# A nanobody against the helix and strand of a bacterial acylphosphatase

A tryptophan was the landmark of this site on bacterial acylphosphatase, offering a broad aromatic surface where a β-strand ran beside a helix rich in glutamate and lysine. The binder was a 125-residue nanobody. All structures and binding outcomes described here came from computed models of the complex, not from measurements.

Target sequence: MDAQSTAEVRAHAFVHGRVQGVGFRNFVLQTARRLGLKGWARNRINGTVEVVAQGPKPAVEALLKALERGPALAYVTQVEVSWETPQPNEQTPFSLRATR

Starting nanobody: QVQLVESGGGSVQAGGSLRLSCVASGDISSLKLMGWFRQAPGKEREGVAALTANGILKYYADSVKGRFTVSLDNAKNTVYLQMNSLKPEDTALYYCAADTRSNSLTVFYENADYWGQGTQVTVSA

Computed backbone of the complex, before any changes:
């Protein structure tokens, strides 16, 4: 595999709190695209924001740290993160998905 | 200057549960990450779960996702690992670890500042 800084990792996160209806998904989209990450975000019916991010480990970690604060109107109480095997077909630019 | 003491290990049958505890003492106000590692015989030590000191960001290895929960009790300076639906492959020596230098999981998983002595978890079929 490549050196640590070029290896891809994949994080799957669920953000809890007052996180819907406050611009959270757009915050994630803008942040992930600035960091050059692949993946997607969506609202969940249970009130969480789901985020999948894939790319270099430092960039993924930077996004995860940004999730702790979120946008100004959000109030984040928990971010649960699981590491997953990187997906080869995750080549689509970071995007938003429909609420599920 | 930080001491970590684990407890709660033991033997359990597959499907059972255990809760590990790690009490932190000393200069704990500077801690940024805390978490749990495990090492099975003949394998490399691996990260199992971690959380930021504010308790908001929690990380889990894919192999334990949905079965293990990490949490923090600030009043007791104690980090817990609740392990449910245990499997024989969870058998390992479990270590508590903590770091003051960085919020980076990369640094934490490569070389955490402080380590406990470990507590054995054995899961029989």
């Amino acid at each position: 595999m490549d050196a640590q800084s070029t290896a891809e990792v994949r994080a799957h996160a669920f953000v809890h709190g007052r996180v819907q209806g406050v611009g959270f998904r757009n915050f994630v989209l803008q942040t992930a695209r600035r960091l050059g990450l692949k993946g997607w975000a969506r609202n969940r019916i249970n009130g969480t924001v789901e985020v999948v991010a894939q790319g270099p480990k430092p960039a993924v970690e930077a996004l995860l740290k940004a999730l702790e604060r979120g946008p100004a109107l959000a109030y984040v109480t928990q971010v649960e993160v699981s590491w997953e095997t990187p997906q080869p077909n995750e080549q689509t630019p970071f995007s938003l998905r429909a609420t599920r | 200057q930080v001491q970590l003491v684990e407890s709660g290990g033991g033997s359990v049958q597959a499907g059972g549960s255990l809760r590990l505890s790690c009490v932190a003492s000393g200069d704990i106000s500077s801690l940024k990450l805390m978490g749990w590692f495990r090492q099975a015989p003949g394998k490399e030590r691996e990260g199992v779960a971690a959380l930021t000191a504010n308790g908001i960001l929690k990380y889990y290895a894919d192999s334990v996702k949905g079965r293990f929960t990490v949490s923090l009790d600030n009043a007791k300076n104690t980090v817990y690992l609740q392990m449910n639906s245990l499997k024989p492959e969870d058998t390992a020596l479990y270590y508590c670890a903590a770091d003051t230098r960085s919020n980076s999981l990369t640094v934490f998983y490569e070389n955490a500042d402080y380590w406990g002595q470990g507590t054995q978890v054995t899961v029989s079929a």

Numbering runs sequentially along each chain, without an antibody scheme. At the start, binder residues 56 to 60, in and just beyond CDR2, paired with the target's strand through backbone hydrogen bonds to V79, V81 and W83. CDR3 residues 104 to 106 gathered around the target's helical E61. Each round made substitutions in the nanobody and compared the result with the baseline, the best design up to then.

## CDR2 along the target's strand

Round 1 tried I56S+K58F, and predicted binding was greatly diminished. Binder residues I56 and K58 had both rested against the target's Q78 while their backbones paired with the strand. The variant could not be placed reliably. Serine offers less nonpolar surface and phenylalanine adds rigid bulk, so either could have been responsible.

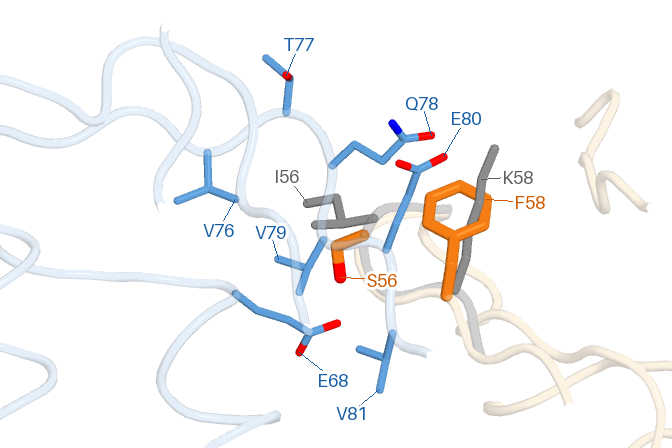
I56S+K58F laid onto the earlier pose near target residues Q78, V79 and V81, with old side chains gray, new ones orange and the target's residues blue. Dashes in these pictures mark polar contacts in a single prediction; the discussion ignores those that don't recur across predictions.

In round 2, K58H left predicted affinity about as it was. Histidine kept the backbone pairing with the target's V79 and V81 and still touched Q78, but lost lysine's hydrogen bond to it. The binder's Y59 also left target L64. Lysine's charged tip therefore seemed dispensable, though the baseline stayed unchanged.

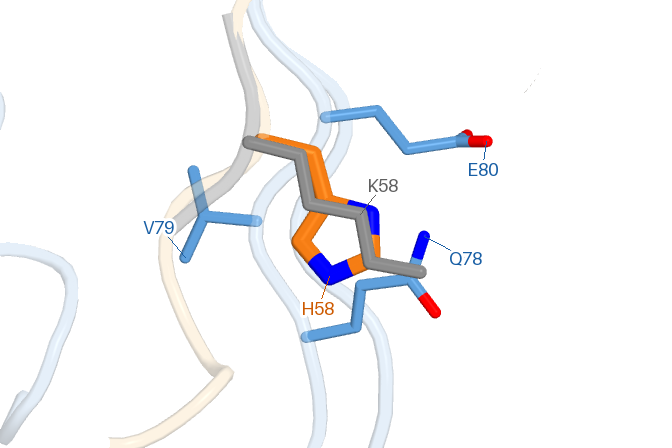
K58H beside the target's Q78, V79 and E80.

Weaker binding was computed for T52R+L57F in round 3. The binder's T52 had hydrogen-bonded to target E68, while its L57 lay between helix and strand against L64, E68 and V79. No dependable pose emerged. Although arginine could in principle pair with E68, the larger side chains may have crowded this junction.

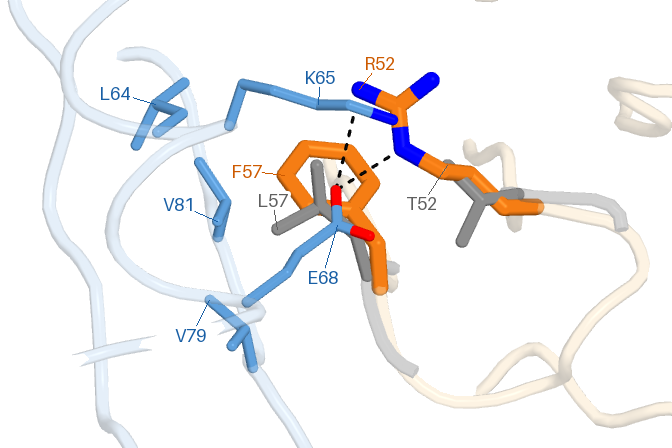
T52R+L57F with the target's L64, K65, E68 and V79.

With T52N+L57W in round 4, modelled binding fell steeply. The same contacts with the target's L64, E68 and V79 were at stake, and the pose was again uncertain. Both rounds put an aromatic ring in place of the binder's L57, suggesting limited room, but position 52 changed each time too.

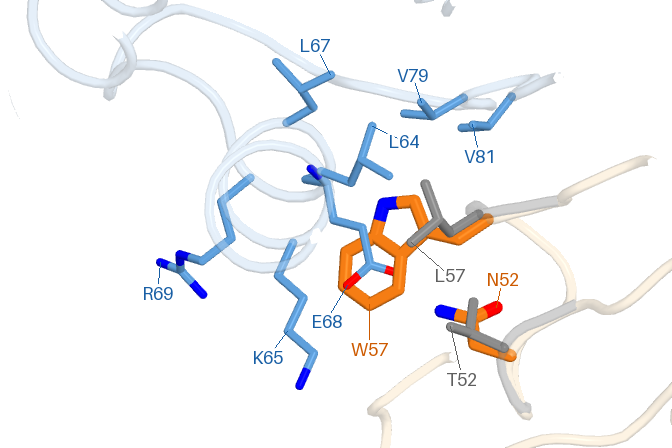
T52N+L57W superimposed on the earlier pose, near target L64, E68 and V79.

Round 5's I56W+T106F was predicted to weaken affinity greatly. The binder's I56 had lain against target Q78, and its T106 had touched target K57 and hydrogen-bonded to E61. Phenylalanine has no hydroxyl to offer a carboxylate, and both replacements were bulky. Without a trustworthy pose, these explanations remained conjectures.

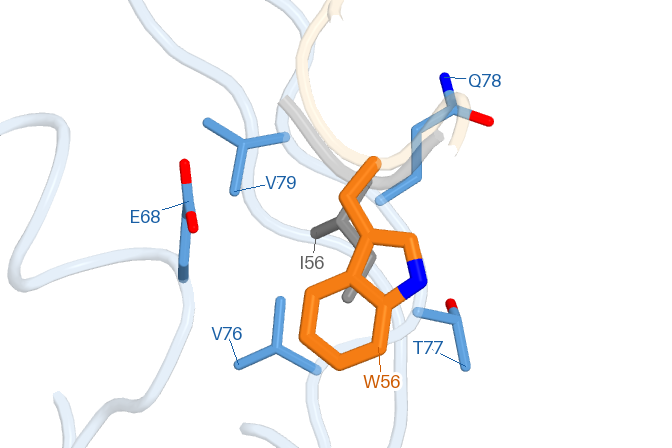
I56W near the target's E68, Q78 and V79.

## CDR3 between E61 and W83

For L105K in round 6, the calculation gave weaker binding. The binder's L105 had bridged the site, its backbone bonded to target E61 and its side chain against W83. The variant found no convincing placement. This single substitution suggested that the spot suited a nonpolar side chain better than a charge, despite the nearby glutamate.

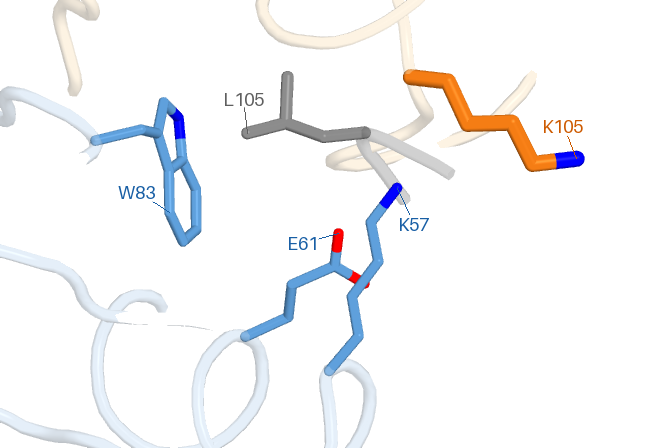
L105K among the target's K57, E61 and W83.

Round 7 introduced K58V+S104A, and predicted binding was greatly enhanced. The binder's V58 kept the strand pairing and the contact with target Q78, without lysine's hydrogen bond. A104 bonded to target E61 through its backbone, replacing serine's bond. Elsewhere, binder S102 gained a hydrogen bond to target K65, while T52 lost its bond to E68.

Valine favors β-strand geometry and may have steadied the pairing, while alanine leaves no hydroxyl to strip of water. Their separate contributions were unknown, and both entered the baseline.

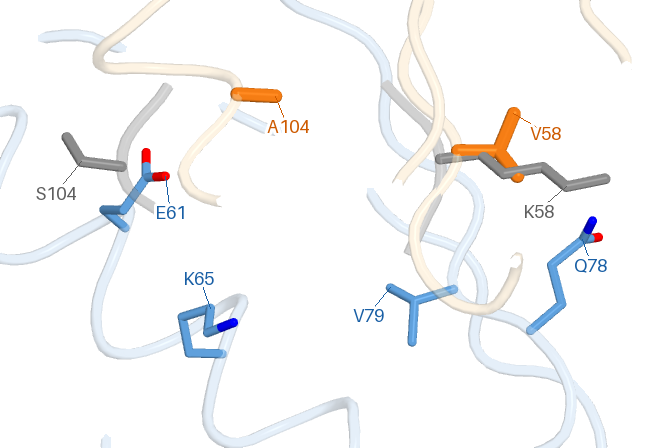
K58V+S104A with the target's E61, K65, Q78 and V79.

In round 8, L105R+F108Y sharply reduced expected affinity. In the new baseline, the binder's L105 nestled against target V60, E61, L64 and W83, and F108 also met W83. The variant's pose was unresolved. Arginine, like lysine, probably suited this largely nonpolar patch poorly, although the added tyrosine hydroxyl could have contributed.

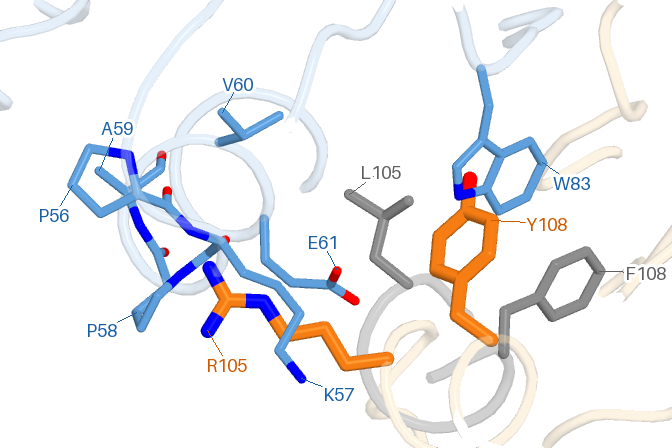
L105R+F108Y overlaid on the earlier pose, near target K57, V60, E61 and W83.

## Around the CDR3 contact

Weaker binding was computed for L33I in round 9. Neither side chain at this CDR1 position touched the target consistently, yet binder S102 lost its hydrogen bond to target K65, and L105 its backbone bond to E61. Moving the side chain's branch point may have shifted CDR3 indirectly.

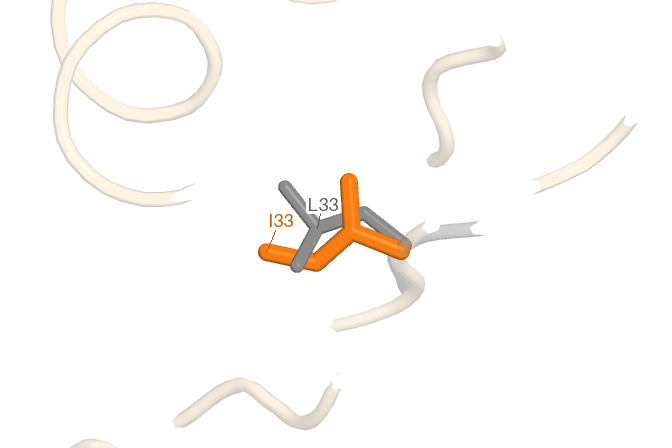
L33I, with no target residue near enough to draw.

Round 10 tested N103Y+Y109Q, and modelled binding declined. The binder's Y103 touched target E61 as asparagine had, but Q109 gave up tyrosine's contacts with target V9, K57 and W83. The hydrogen bonds from binder S102 and L105 also disappeared. Losing the ring at 109 was one plausible cost, though it was not tested alone.

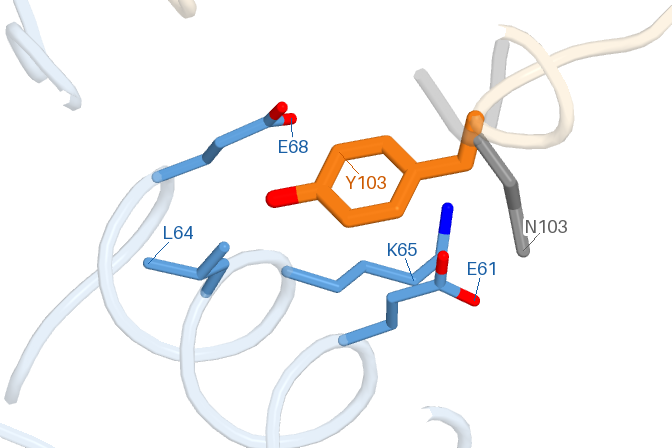
N103Y beside the target's E61, L64, K65 and E68.

Y109F+D113E, in round 11, improved predicted affinity. The binder's F109 only grazed target W83, and position 113 made no lasting contact before or after, so neither directly explained the gain. The surrounding contacts did rearrange: binder A104 settled against target E61, L105 reached V81, and Y59 shifted from V81 to S82, while S102 lost its bond to target K65. Both substitutions joined the baseline.

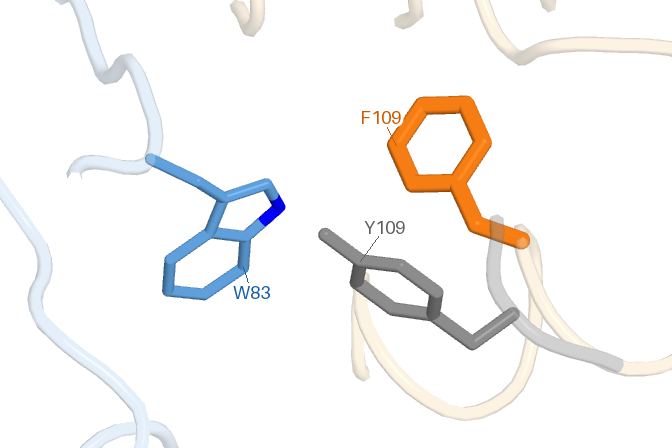
Y109F near the target's W83, with the earlier binder laid onto the variant's pose.

## Where the loops met strand and helix

The calculation for round 12, V58M+T106H, gave much weaker binding. The binder's M58 kept valine's contacts with the strand. H106 kept the hydrogen bonds to target E61 and the contact with K57, but lost threonine's contact with W83. Binder Y60 also withdrew from target E80, and L105 from V81. Preserved hydrogen bonds apparently could not offset a looser fit.

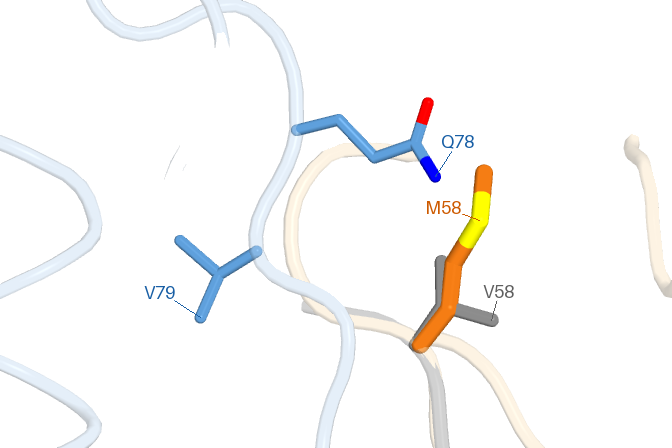
V58M beside the target's Q78 and V79.

Round 13 brought L105I+N111D, and predicted binding diminished. The binder's I105 retained the backbone bond to target E61 and the contact with W83, but no longer reached V81. Position 111 stayed out of steady contact. Leucine's shape may have mattered as well as its nonpolar character, though the added negative charge could also have hurt near this glutamate-rich surface.

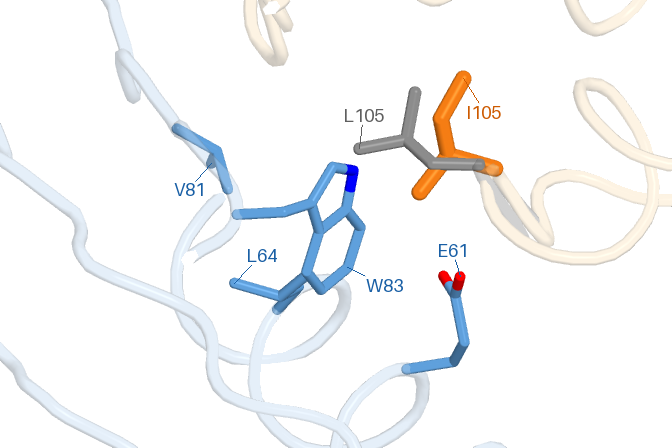
L105I among the target's E61, L64, V81 and W83.

In round 14, A104G+L105D was predicted to weaken affinity severely, and the variant had no well-defined placement. Glycine removed the binder's methyl group beside target E61 and could have loosened the loop. Aspartate put a negative charge near that same glutamate, where leucine had covered target V81 and W83.

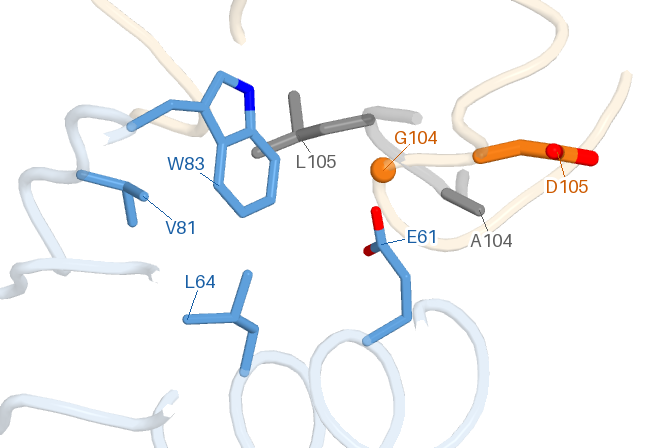
A104G+L105D set onto the earlier pose, with target E61, L64, V81 and W83.

## The CDR2 turn and adjoining strand

Tighter binding was computed for G55Q in round 15. The binder's glycine had made no steady contact, and glutamine merely brushed target T77. Further along, binder V58 gained contact with target E80, and Y59 regained V81. Glutamine may have restricted the turn's flexibility and seated the strand more closely. This single substitution was carried into the baseline.

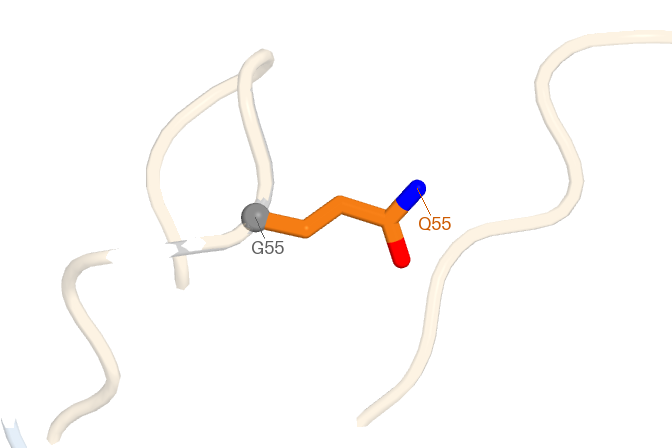
G55Q, with no target residue within drawing range.

With V58M+Y59V in round 16, modelled binding decreased. The binder's M58 lost target E80, and V59 kept V81 and W83 but lost S82. Binder Y60 lost its E80 contact and its backbone bond to S82, and A104 left E61. Binder Y60 and D62 gained backbone bonds to target W83, and D62 touched E84, but these apparently did not compensate. Methionine at 58 had now accompanied two setbacks, always with another substitution.

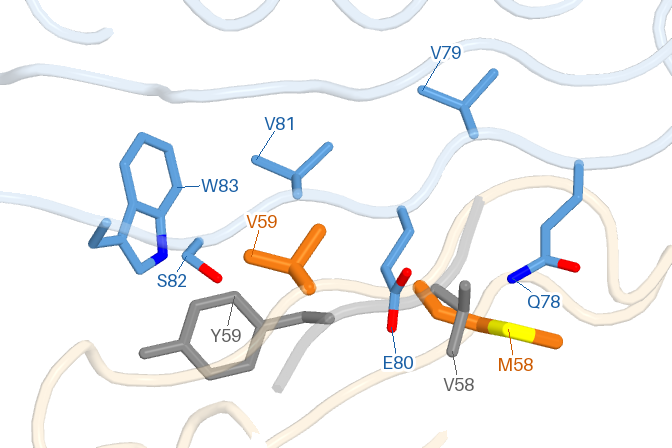
V58M+Y59V along the target's strand from Q78 to W83.

Round 17's Y59D+T106S greatly lowered expected affinity, and no reliable pose remained. The binder's Y59 had covered target V81, S82 and W83, a surface ill suited to a short, charged aspartate. Serine kept a hydroxyl but dropped the methyl group of T106, which had fitted against target K57, E61 and W83. Either loss could have mattered.

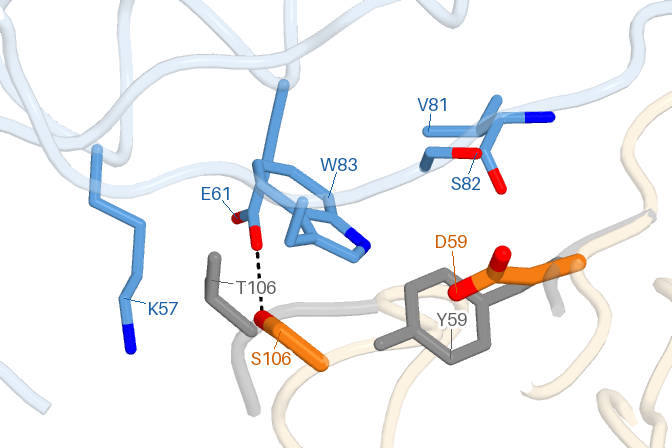
Y59D+T106S with the target's K57, E61, V81, S82 and W83.

## What this surface asked of a binder

The best design came from round 15 and carried G55Q+K58V+S104A+Y109F+D113E. It was predicted to bind far better than the starting nanobody, with a confidently modelled interface.

Final nanobody: QVQLVESGGGSVQAGGSLRLSCVASGDISSLKLMGWFRQAPGKEREGVAALTANQILVYYADSVKGRFTVSLDNAKNTVYLQMNSLKPEDTALYYCAADTRSNALTVFFENAEYWGQGTQVTVSA

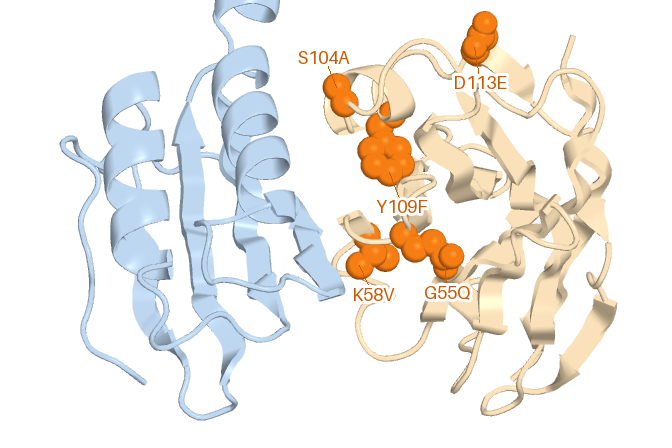
The whole final complex, with the target pale blue, the binder pale orange and side chains that differ from the start as orange spheres.

The predictions favored a binder that paired its backbone with the target's V79 and V81. In the best design, that stretch used aliphatic I56, L57 and V58 against target E68 and Q78 to E80, followed by aromatic Y59 over V81 to W83 and Y60 beside E80. Glutamine was preferred to glycine at binder position 55.

In CDR3, the favored arrangement was small A104 beside target E61, L105 against V81 and W83, and T106 combining hydrogen bonds to E61 with a close fit against K57 and W83. Polar contacts lined the edges, where binder N54 hydrogen-bonded to target E68 and E110 formed a salt bridge with target K57.

The clearest thing to avoid was charge at binder position 105, where even a variant with isoleucine fell short. Paired substitutions also cautioned, less conclusively, against large rings at 56, 57 and 106, methionine at 58 and smaller side chains at 59. Despite the site's many charges, the predictions favored an intact strand pairing and snug, mostly nonpolar cover for the target's V81 and W83.